# Interface edits in a minibinder against a mycobacterial ANTAR domain protein

The target was an ANTAR domain-containing protein from Mycobacteriaceae, and the sequence used may represent one domain of it. The modelled binding site consisted of helical segments and their adjoining loops, which a 91-residue minibinder faced with its β-strands.

Target sequence: MTTPSRREDPSSRRMIDLATGMLMGLRGCSERDAFDDLVKAVHETGIGPAALATALVHLVGGERDGVPHQTEAALVWGHLLPARVASAAVAE

Starting binder sequence: MSIFEQFVERIVNRIKELDPEFRVKVYADEEEDDGAALFYVFKGDKKYVYFLYLEIEDGVATLHLIPAKGYNEELDKLIAKLEKEFKAILQ

Modelled complex:
Amino acid sequence: MTTPSRREDPSSRRMIDLATGMLMGLRGCSERDAFDDLVKAVHETGIGPAALATALVHLVGGERDGVPHQTEAALVWGHLLPARVASAAVAE
Amino acid sequence: MSIFEQFVERIVNRIKELDPEFRVKVYADEEEDDGAALFYVFKGDKKYVYFLYLEIEDGVATLHLIPAKGYNEELDKLIAKLEKEFKAILQ
Repeated sequence: MTTPSRREDPSSRRMIDLATGMLMGLRGCSERDAFDDLVKAVHETGIGPAALATALVHLVGGERDGVPHQTEAALVWGHLLPARVASAAVAE
Repeated sequence: MSIFEQFVERIVNRIKELDPEFRVKVYADEEEDDGAALFYVFKGDKKYVYFLYLEIEDGVATLHLIPAKGYNEELDKLIAKLEKEFKAILQ
């Protein structure tokens, strides 16, 4: 639990919770509906829930370097982002 | 086989035992002490989704196994029973 790489990405629990909260804000919906959105995206992409949640968190935060599945997350949720953030995600 | 993978396998087996017509597709990831999985359960055109979360940190286990989408009384009861069984194993 002590290497710098672990501190770069929070635990799977935290990432799923963060992603759900972000979707609540982006969609203006309940926690259940936000979680359902994540569930649907997992099915559509075939990417595991923790990995996909992590990609969304980084996409929303404007991170453009080295995050797995960021393109897939952008395809699923890019339309919800402000134009400035969405343009940055696509340019990558 | 990790304890997380054992729980995943047991959930799938118990669902198919409940009704052989159920088809189950699992989307899972596991990272050291953490694991998360979604279980898509299909029967005909009906769909039910369940979520497994397991974290073990400093020897302390946190587990959730809950319905995520759809309603099926028998499946929901099985899932609730499995959550209690898995929590007992982790104690």

All structures and binding outcomes described here were computed, and none was measured. Edits were made only in the binder, and each variant was compared with the parent sequence, meaning the best design up to that point.

## Strands 1 and 3

The first variant carried D29A. Binder D29, on strand 1, lay against target G48 and A50 and hydrogen-bonded to the backbone of target A50 and A51. When this edit was made, predicted binding went down, and the parent sequence was retained. The variant could not be placed reliably on the target. Target A50 and A51 sit at the start of a helix, where backbone NH groups lack partners within the helix, so the aspartate probably supplied a cap that alanine could not.

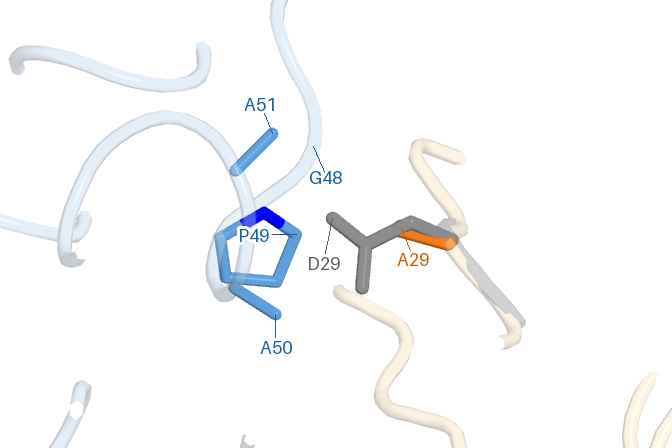
D29A laid onto the parent pose near target G48, P49, A50 and A51, with the old side chain gray, the new one orange and target residues blue. Each close-up shows one of several predicted models, with close polar atoms joined by dashes; the discussion ignores those that don't recur across predictions.

D29M was next combined with F51Y, on strand 3, where binder F51 touched target I16 and F35. This variant probably bound less strongly, according to the prediction, and was dropped. Its position on the target was uncertain. Methionine cannot reproduce the aspartate's hydrogen bonding, which may explain the decline, although a contribution from F51Y could not be excluded.

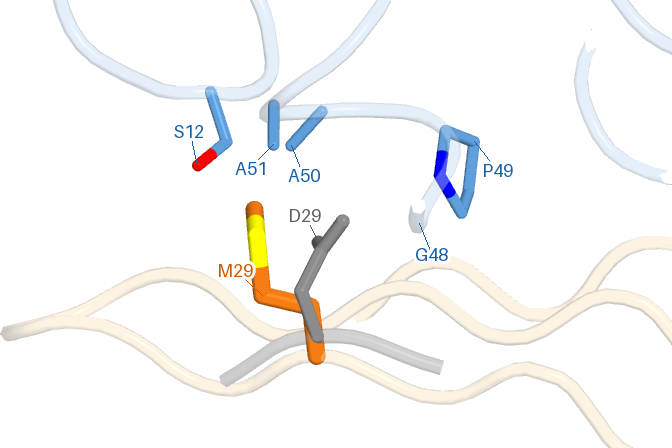
D29M laid onto the parent pose, with target G48, P49, A50 and A51.

Y53T replaced a strand 3 tyrosine that rested against target S12 and R13 and hydrogen-bonded to the R13 backbone. Introducing it gave a large improvement in predicted binding, and the variant became the parent sequence. Binder T53 only grazed target R13, so the contacts did not explain the gain. Threonine favors β-strands, and its smaller size may also have let the sheet settle more comfortably against the target.

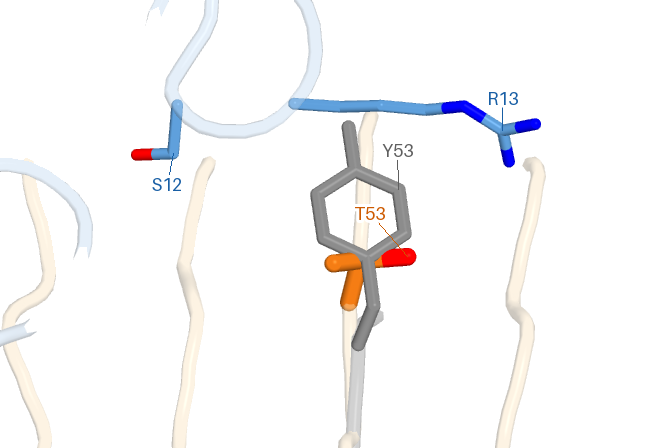
Y53T beside target S12 and R13.

## The polar edges of the site

D34S and K69Q were made together. Binder D34, on strand 2, touched target S11 and S12, while binder K69, on strand 4, lay near the similarly charged target K40. With these edits, predicted binding went up, and both were carried forward. Binder S34 hydrogen-bonded to the backbone and side chain of target S12, and binder Q69 to target D36. Binder E55 also gained contact with target R13, including a hydrogen bond to its backbone. Relief of charge repulsion and the added hydrogen bonds were both plausible causes, which this variant could not separate.

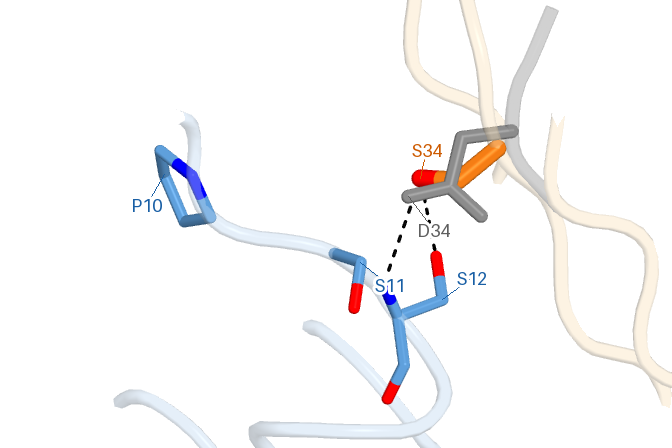
D34S beside target P10, S11 and S12.

The following variant paired S34G, at the serine bonded to target S12, with E57K, at a strand 3 glutamate that brushed target R6 and R7. It was predicted to bind less strongly and was set aside. Binder G34 had no persistent target contact, binder K57 only skimmed target D9, and binder E55 lost its hold on target R13. Lost hydrogen bonds, a more flexible backbone or a positive charge near the target arginines could each have contributed.

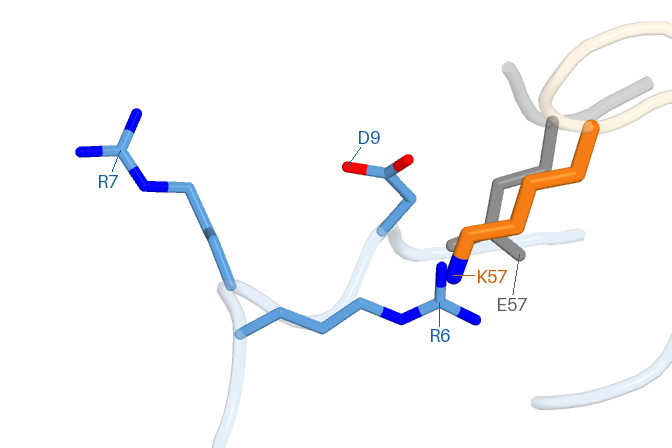
E57K with target R6, R7 and D9.

## The sheet face around target P49

A36I enlarged a strand 2 alanine that was in light contact with target S12, I16, P49 and A50. The edit brought a steep decline in predicted binding and was not kept. Binder I36 pressed against target S12, R13, I16 and P49, but the hydrogen bonds from binder S34 to target S12 and from binder Q69 to target D36 disappeared. The larger side chain probably acted as a wedge, gaining local contact at the expense of the fit elsewhere.

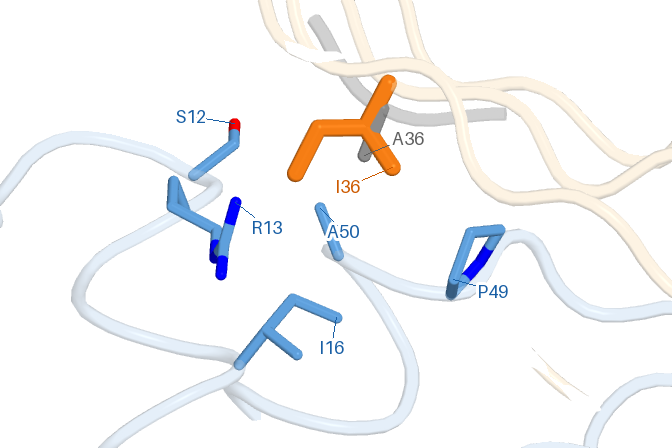
A36I among target S12, R13, I16, P49 and A50.

D29L exchanged the aspartate bonded to the backbone of target A50 and A51 for a nonpolar residue of similar shape. When it was made, predicted binding fell sharply, and the parent sequence stood. No dependable bound arrangement emerged. The result suggested that shape could not substitute for the carboxylate, since leucine offers nothing to exposed backbone NH groups.

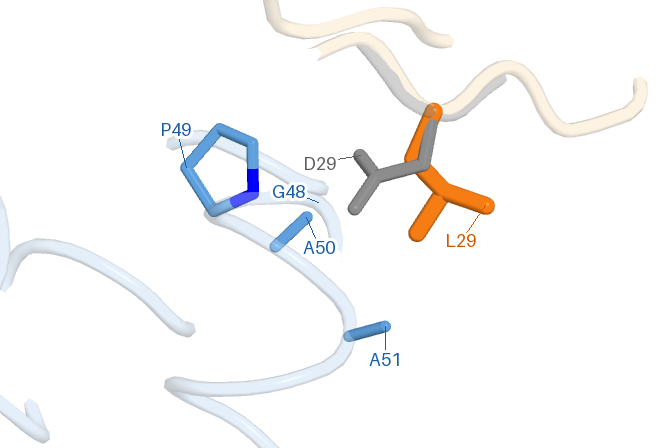
D29L laid onto the parent pose near target G48, P49, A50 and A51.

L38F was combined with F51Y. Binder L38, on strand 2, contacted target V39, V42 and P49, and binder F51 contacted target I16 and F35. This variant was expected to bind more strongly and became the parent sequence. Binder F38 kept the leucine's partners and also reached target F35 and L38, while binder Y51 touched the same residues as before. Binder Y40 gained contact with target V42 and a hydrogen bond to the target H43 backbone, whereas binder Y27 lost its hydrogen bond to that histidine. Fuller coverage of the hydrophobic patch was a likely reason for the gain, but neither edit was tested alone.

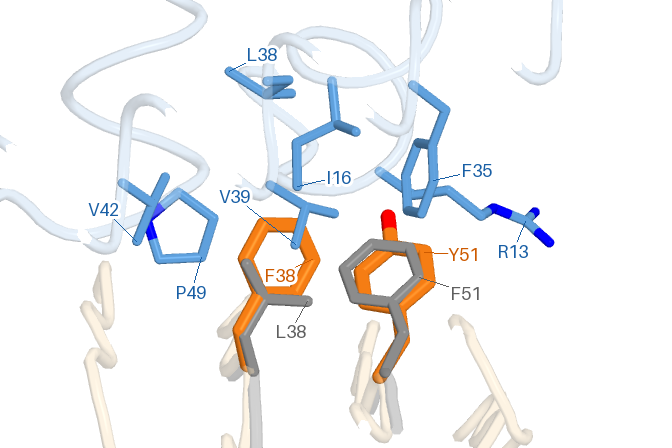
L38F and F51Y with target I16, F35, L38, V39, V42 and P49.

## Around target S12 and R13

G35T added a side chain at a strand 2 glycine that made only slight contact with target S12. Introducing it produced a decline in predicted binding, so the glycine stayed. Binder T35 was just as marginal a partner for target S12, and binder A68 gained contact with target F35. These contacts did not account for the loss.

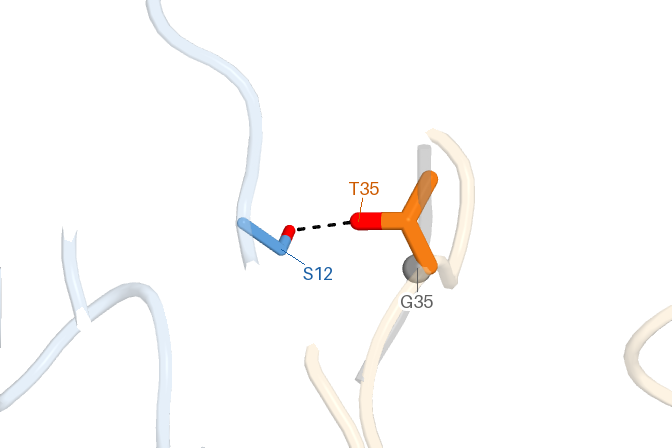
G35T beside target S12.

S34D restored the starting aspartate in place of the serine that hydrogen-bonded to the backbone and side chain of target S12. With this edit, predicted binding stayed about level, and the parent sequence was unchanged. Binder D34 kept the backbone bond and touched target S11, while binder E55 lost its bond to the target R13 backbone. The tolerance suggested that K69Q had mattered more in the earlier pair, although the surrounding sequence had since changed.

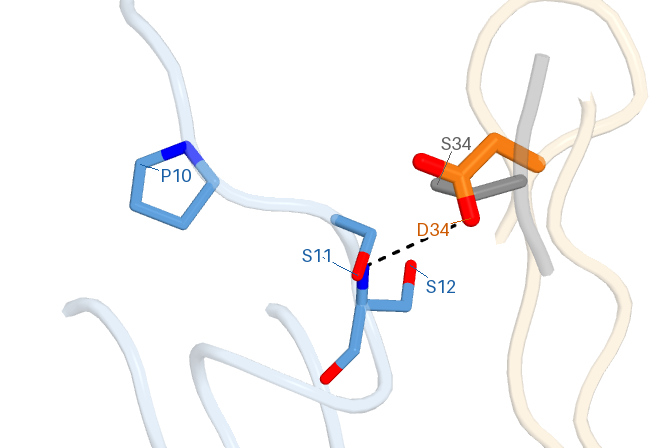
S34D beside target P10, S11 and S12.

H64E altered a strand 4 histidine that lay against target R13 and hydrogen-bonded to it. The variant probably bound about as strongly in the model and was not adopted. Binder E64 formed a salt bridge with the same arginine. One polar interaction had apparently replaced another of similar worth, perhaps because the cost of stripping water from charged groups offset their attraction.

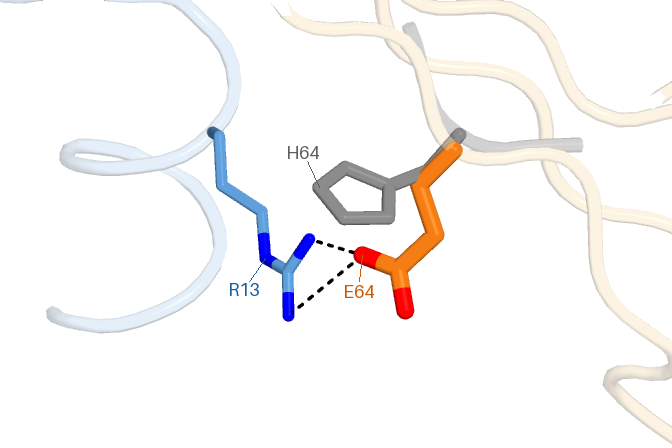
H64E beside target R13.

## Along the target's F35–H43 helix and its neighbors

D29I was paired with Q69H. Binder D29 bonded to the backbone of target A50 and A51, and binder Q69 touched and hydrogen-bonded to target D36. Introducing the pair led to a large decline in predicted binding, and neither edit was kept. The modelled complex was too uncertain to yield contacts. Loss of the helix cap would fit the other replacements of binder D29, but the share due to Q69H remained unknown.

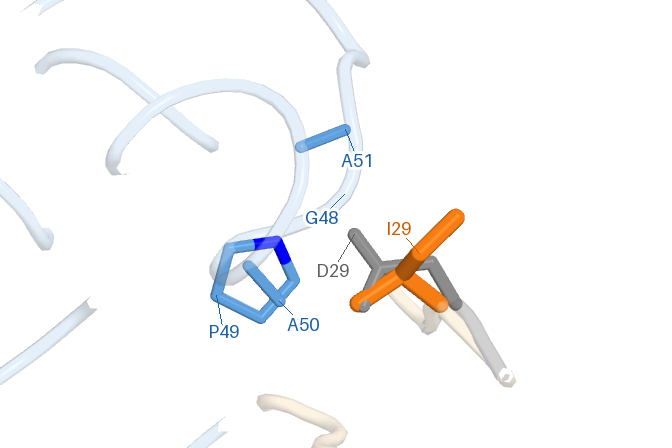
D29I laid onto the parent pose near target G48, P49, A50 and A51.

Y40F and E55Y came next. Binder Y40, on strand 2, contacted target V39, V42 and H43 and hydrogen-bonded to the backbone of V39 and H43. Binder E55, on strand 3, bonded to target S11 and the target R13 backbone. When both edits were made, predicted binding hardly moved, and the parent sequence was retained. Binder F40 still touched target V39 and H43, binder Y55 touched target S11, and binder Y27 regained its hydrogen bond to target H43. That bond and the remaining ring contacts may have compensated for the polar interactions removed.

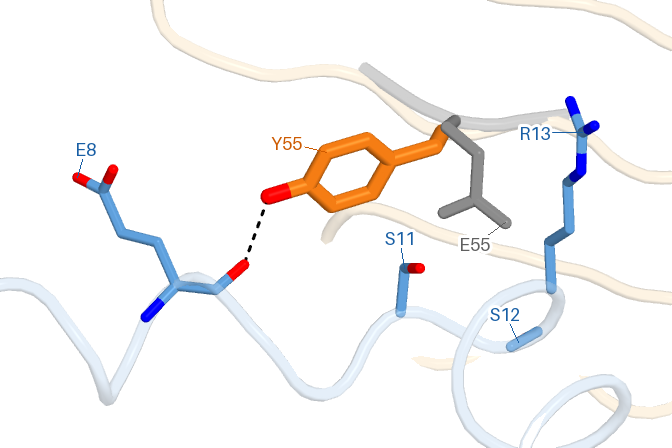
E55Y with target E8, S11, S12 and R13.

F38N replaced the binder ring that lay among target F35, L38, V39, V42 and P49. The variant was predicted to bind far less strongly and was discarded. It had no reliable placement on the target. A small polar amide would cover this nonpolar patch poorly and find few hydrogen-bond partners there, which probably explained the loss.

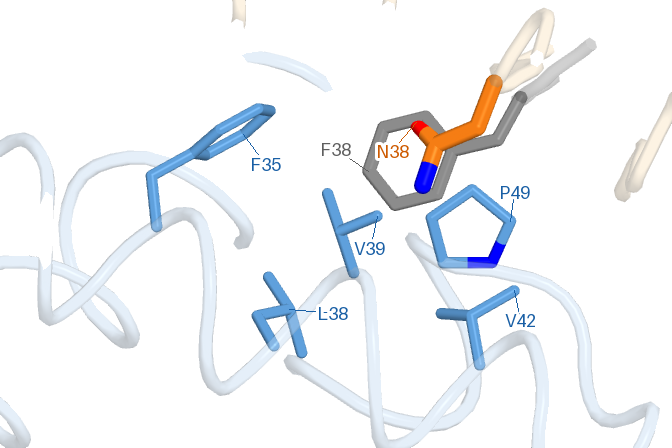
F38N among target F35, L38, V39, V42 and P49.

A36I was then combined with V49A. Binder A36 lightly touched target S12, I16, P49 and A50, and binder V49, on strand 3, rested on target V39. Together the edits gave a large drop in computed binding and were not carried forward. The bound arrangement could not be established. A36I alone had already caused a large decline, so the result said little about V49A, except that trimming this side chain did not rescue the isoleucine.

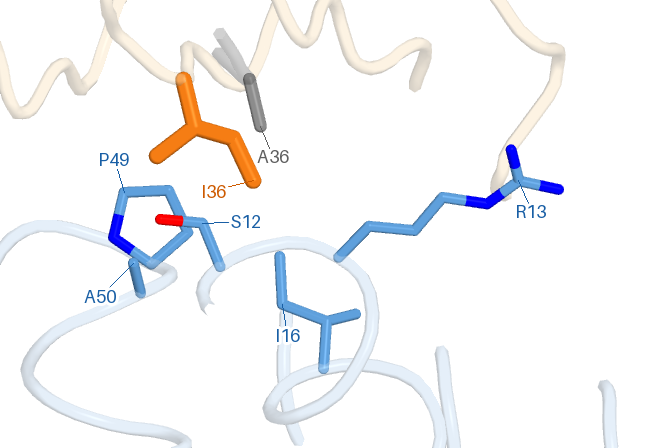
A36I with target S12, R13, I16, P49 and A50.

## The hairpin of strands 1 and 2

E32Y changed a binder loop residue that had no lasting contact with the target. Introducing it yielded no appreciable shift in predicted binding, and the parent sequence stood. Binder Y32 likewise found no steady partner, although binder A36 settled against target P49. The loop position probably contributed little to the interface with either side chain.

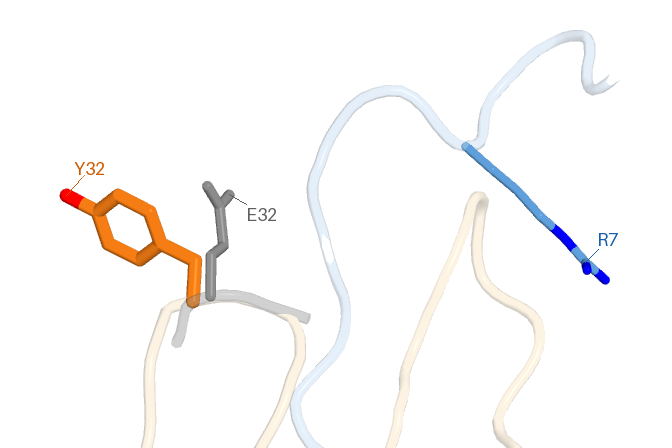
E32Y with target R7.

G35A was made alongside Y40F. Binder G35 grazed target S12, and binder Y40 lay along target V39, V42 and H43, with hydrogen bonds to the target backbone. With both edits in place, modelled binding stayed about where it was, and neither was adopted. Binder A35 still grazed target S12, and binder F40 kept contact with target V39 and H43. Binder Y27 again bonded to target H43, while binder E55 lost its bond to the target R13 backbone. Both Y40F variants thus suggested that the hydroxyl was dispensable.

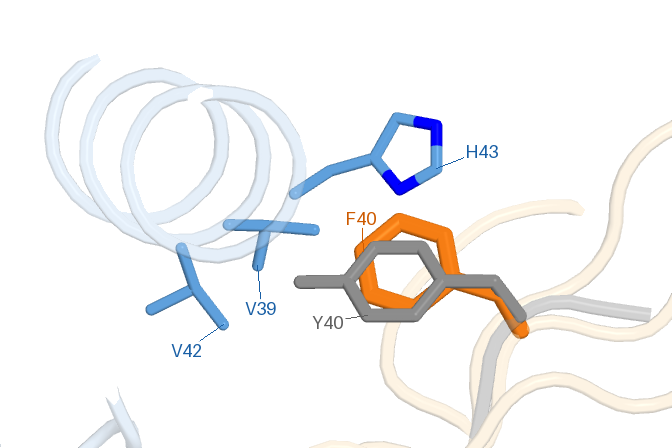
Y40F beside target V39, V42 and H43.

D29I and A36L changed the aspartate bonded to the backbone of target A50 and A51 and the alanine facing target S12, I16, P49 and A50. This variant was expected to bind much less strongly and was rejected. No trustworthy complex was obtained. A missing helix cap and crowding at binder position 36 would both agree with the earlier single edits, though their contributions could not be divided.

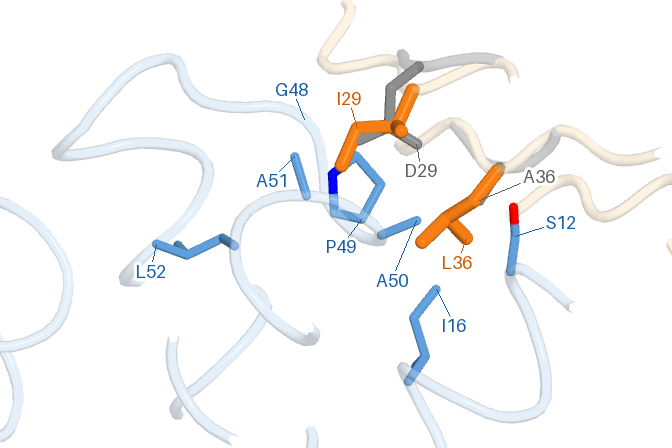
D29I and A36L laid onto the parent pose, with target S12, I16, G48, P49, A50 and A51.

S34T and A37V both lay on strand 2, where binder S34 hydrogen-bonded to target S12 and binder A37 just reached target P49. Introducing them brought essentially no shift in predicted binding, and the parent sequence was kept. Binder T34 preserved the serine's hydrogen bonds and touched target S11, while binder V37 remained at the fringe of target P49. Threonine's hydroxyl probably did the same job as serine's, and the valine appeared to add little.

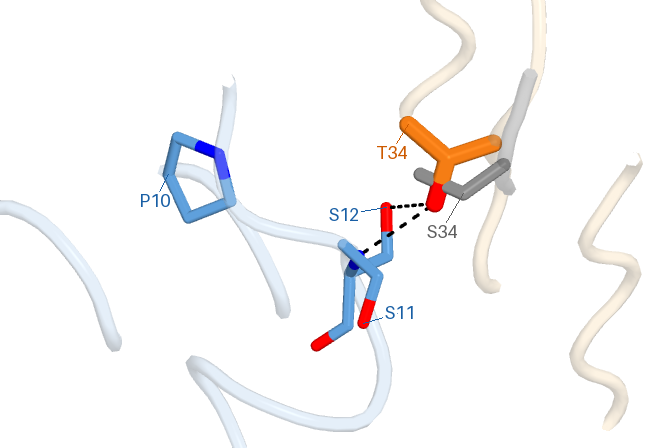
S34T beside target P10, S11 and S12.

## The interface as a whole

The best design was the L38F and F51Y variant, which also carried Y53T, D34S and K69Q. It was predicted to bind far better than the starting design, and its interface was modelled with confidence.

Final binder sequence: MSIFEQFVERIVNRIKELDPEFRVKVYADEEEDSGAAFFYVFKGDKKYVYYLTLEIEDGVATLHLIPAQGYNEELDKLIAKLEKEFKAILQ

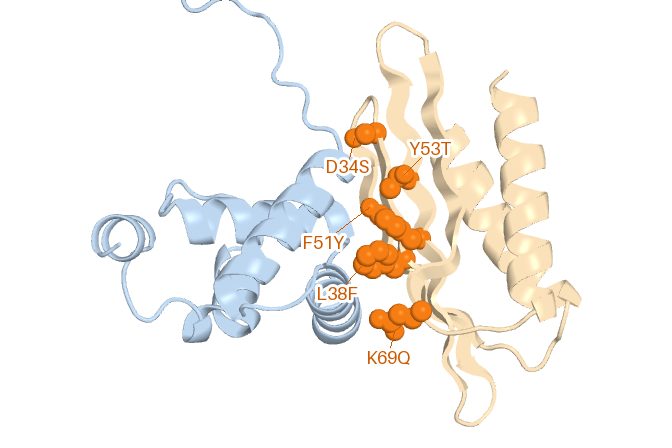
The whole final complex, with the target pale blue, the binder pale orange and side chains that differ from the start as orange spheres.

The predictions favored a hydrophobic center flanked by polar contacts. At the center, binder position 38 called for a large nonpolar side chain over target F35, L38, V39, V42 and P49, with phenylalanine in the best design. Binder Y27, Y40, V49 and Y51 extended this surface, and phenylalanine appeared acceptable at position 40. The clearest polar preference was for aspartate at binder position 29, facing the backbone of target A50 and A51. Every variant that replaced it fared worse, although only nonpolar replacements were tried.

At the edges, the predictions accepted serine, threonine or aspartate at binder position 34, each able to hydrogen-bond to the target S12 backbone. Near target R13, they strongly preferred threonine to tyrosine at binder position 53 and accepted histidine or glutamate at position 64. Neutral glutamine at binder position 69 appeared to suit the neighborhood of target D36 and K40 better than lysine.

The changes to avoid in the binder were a nonpolar residue at 29, a small polar one at 38, bulk at 36 and threonine at 35, along with the combination of S34G and E57K. Additional contact did not by itself improve predicted binding. The modelled interface favored a large side chain over the hydrophobic patch and small ones at binder positions 36 and 53, where the sheet approached the target helix beginning at S12.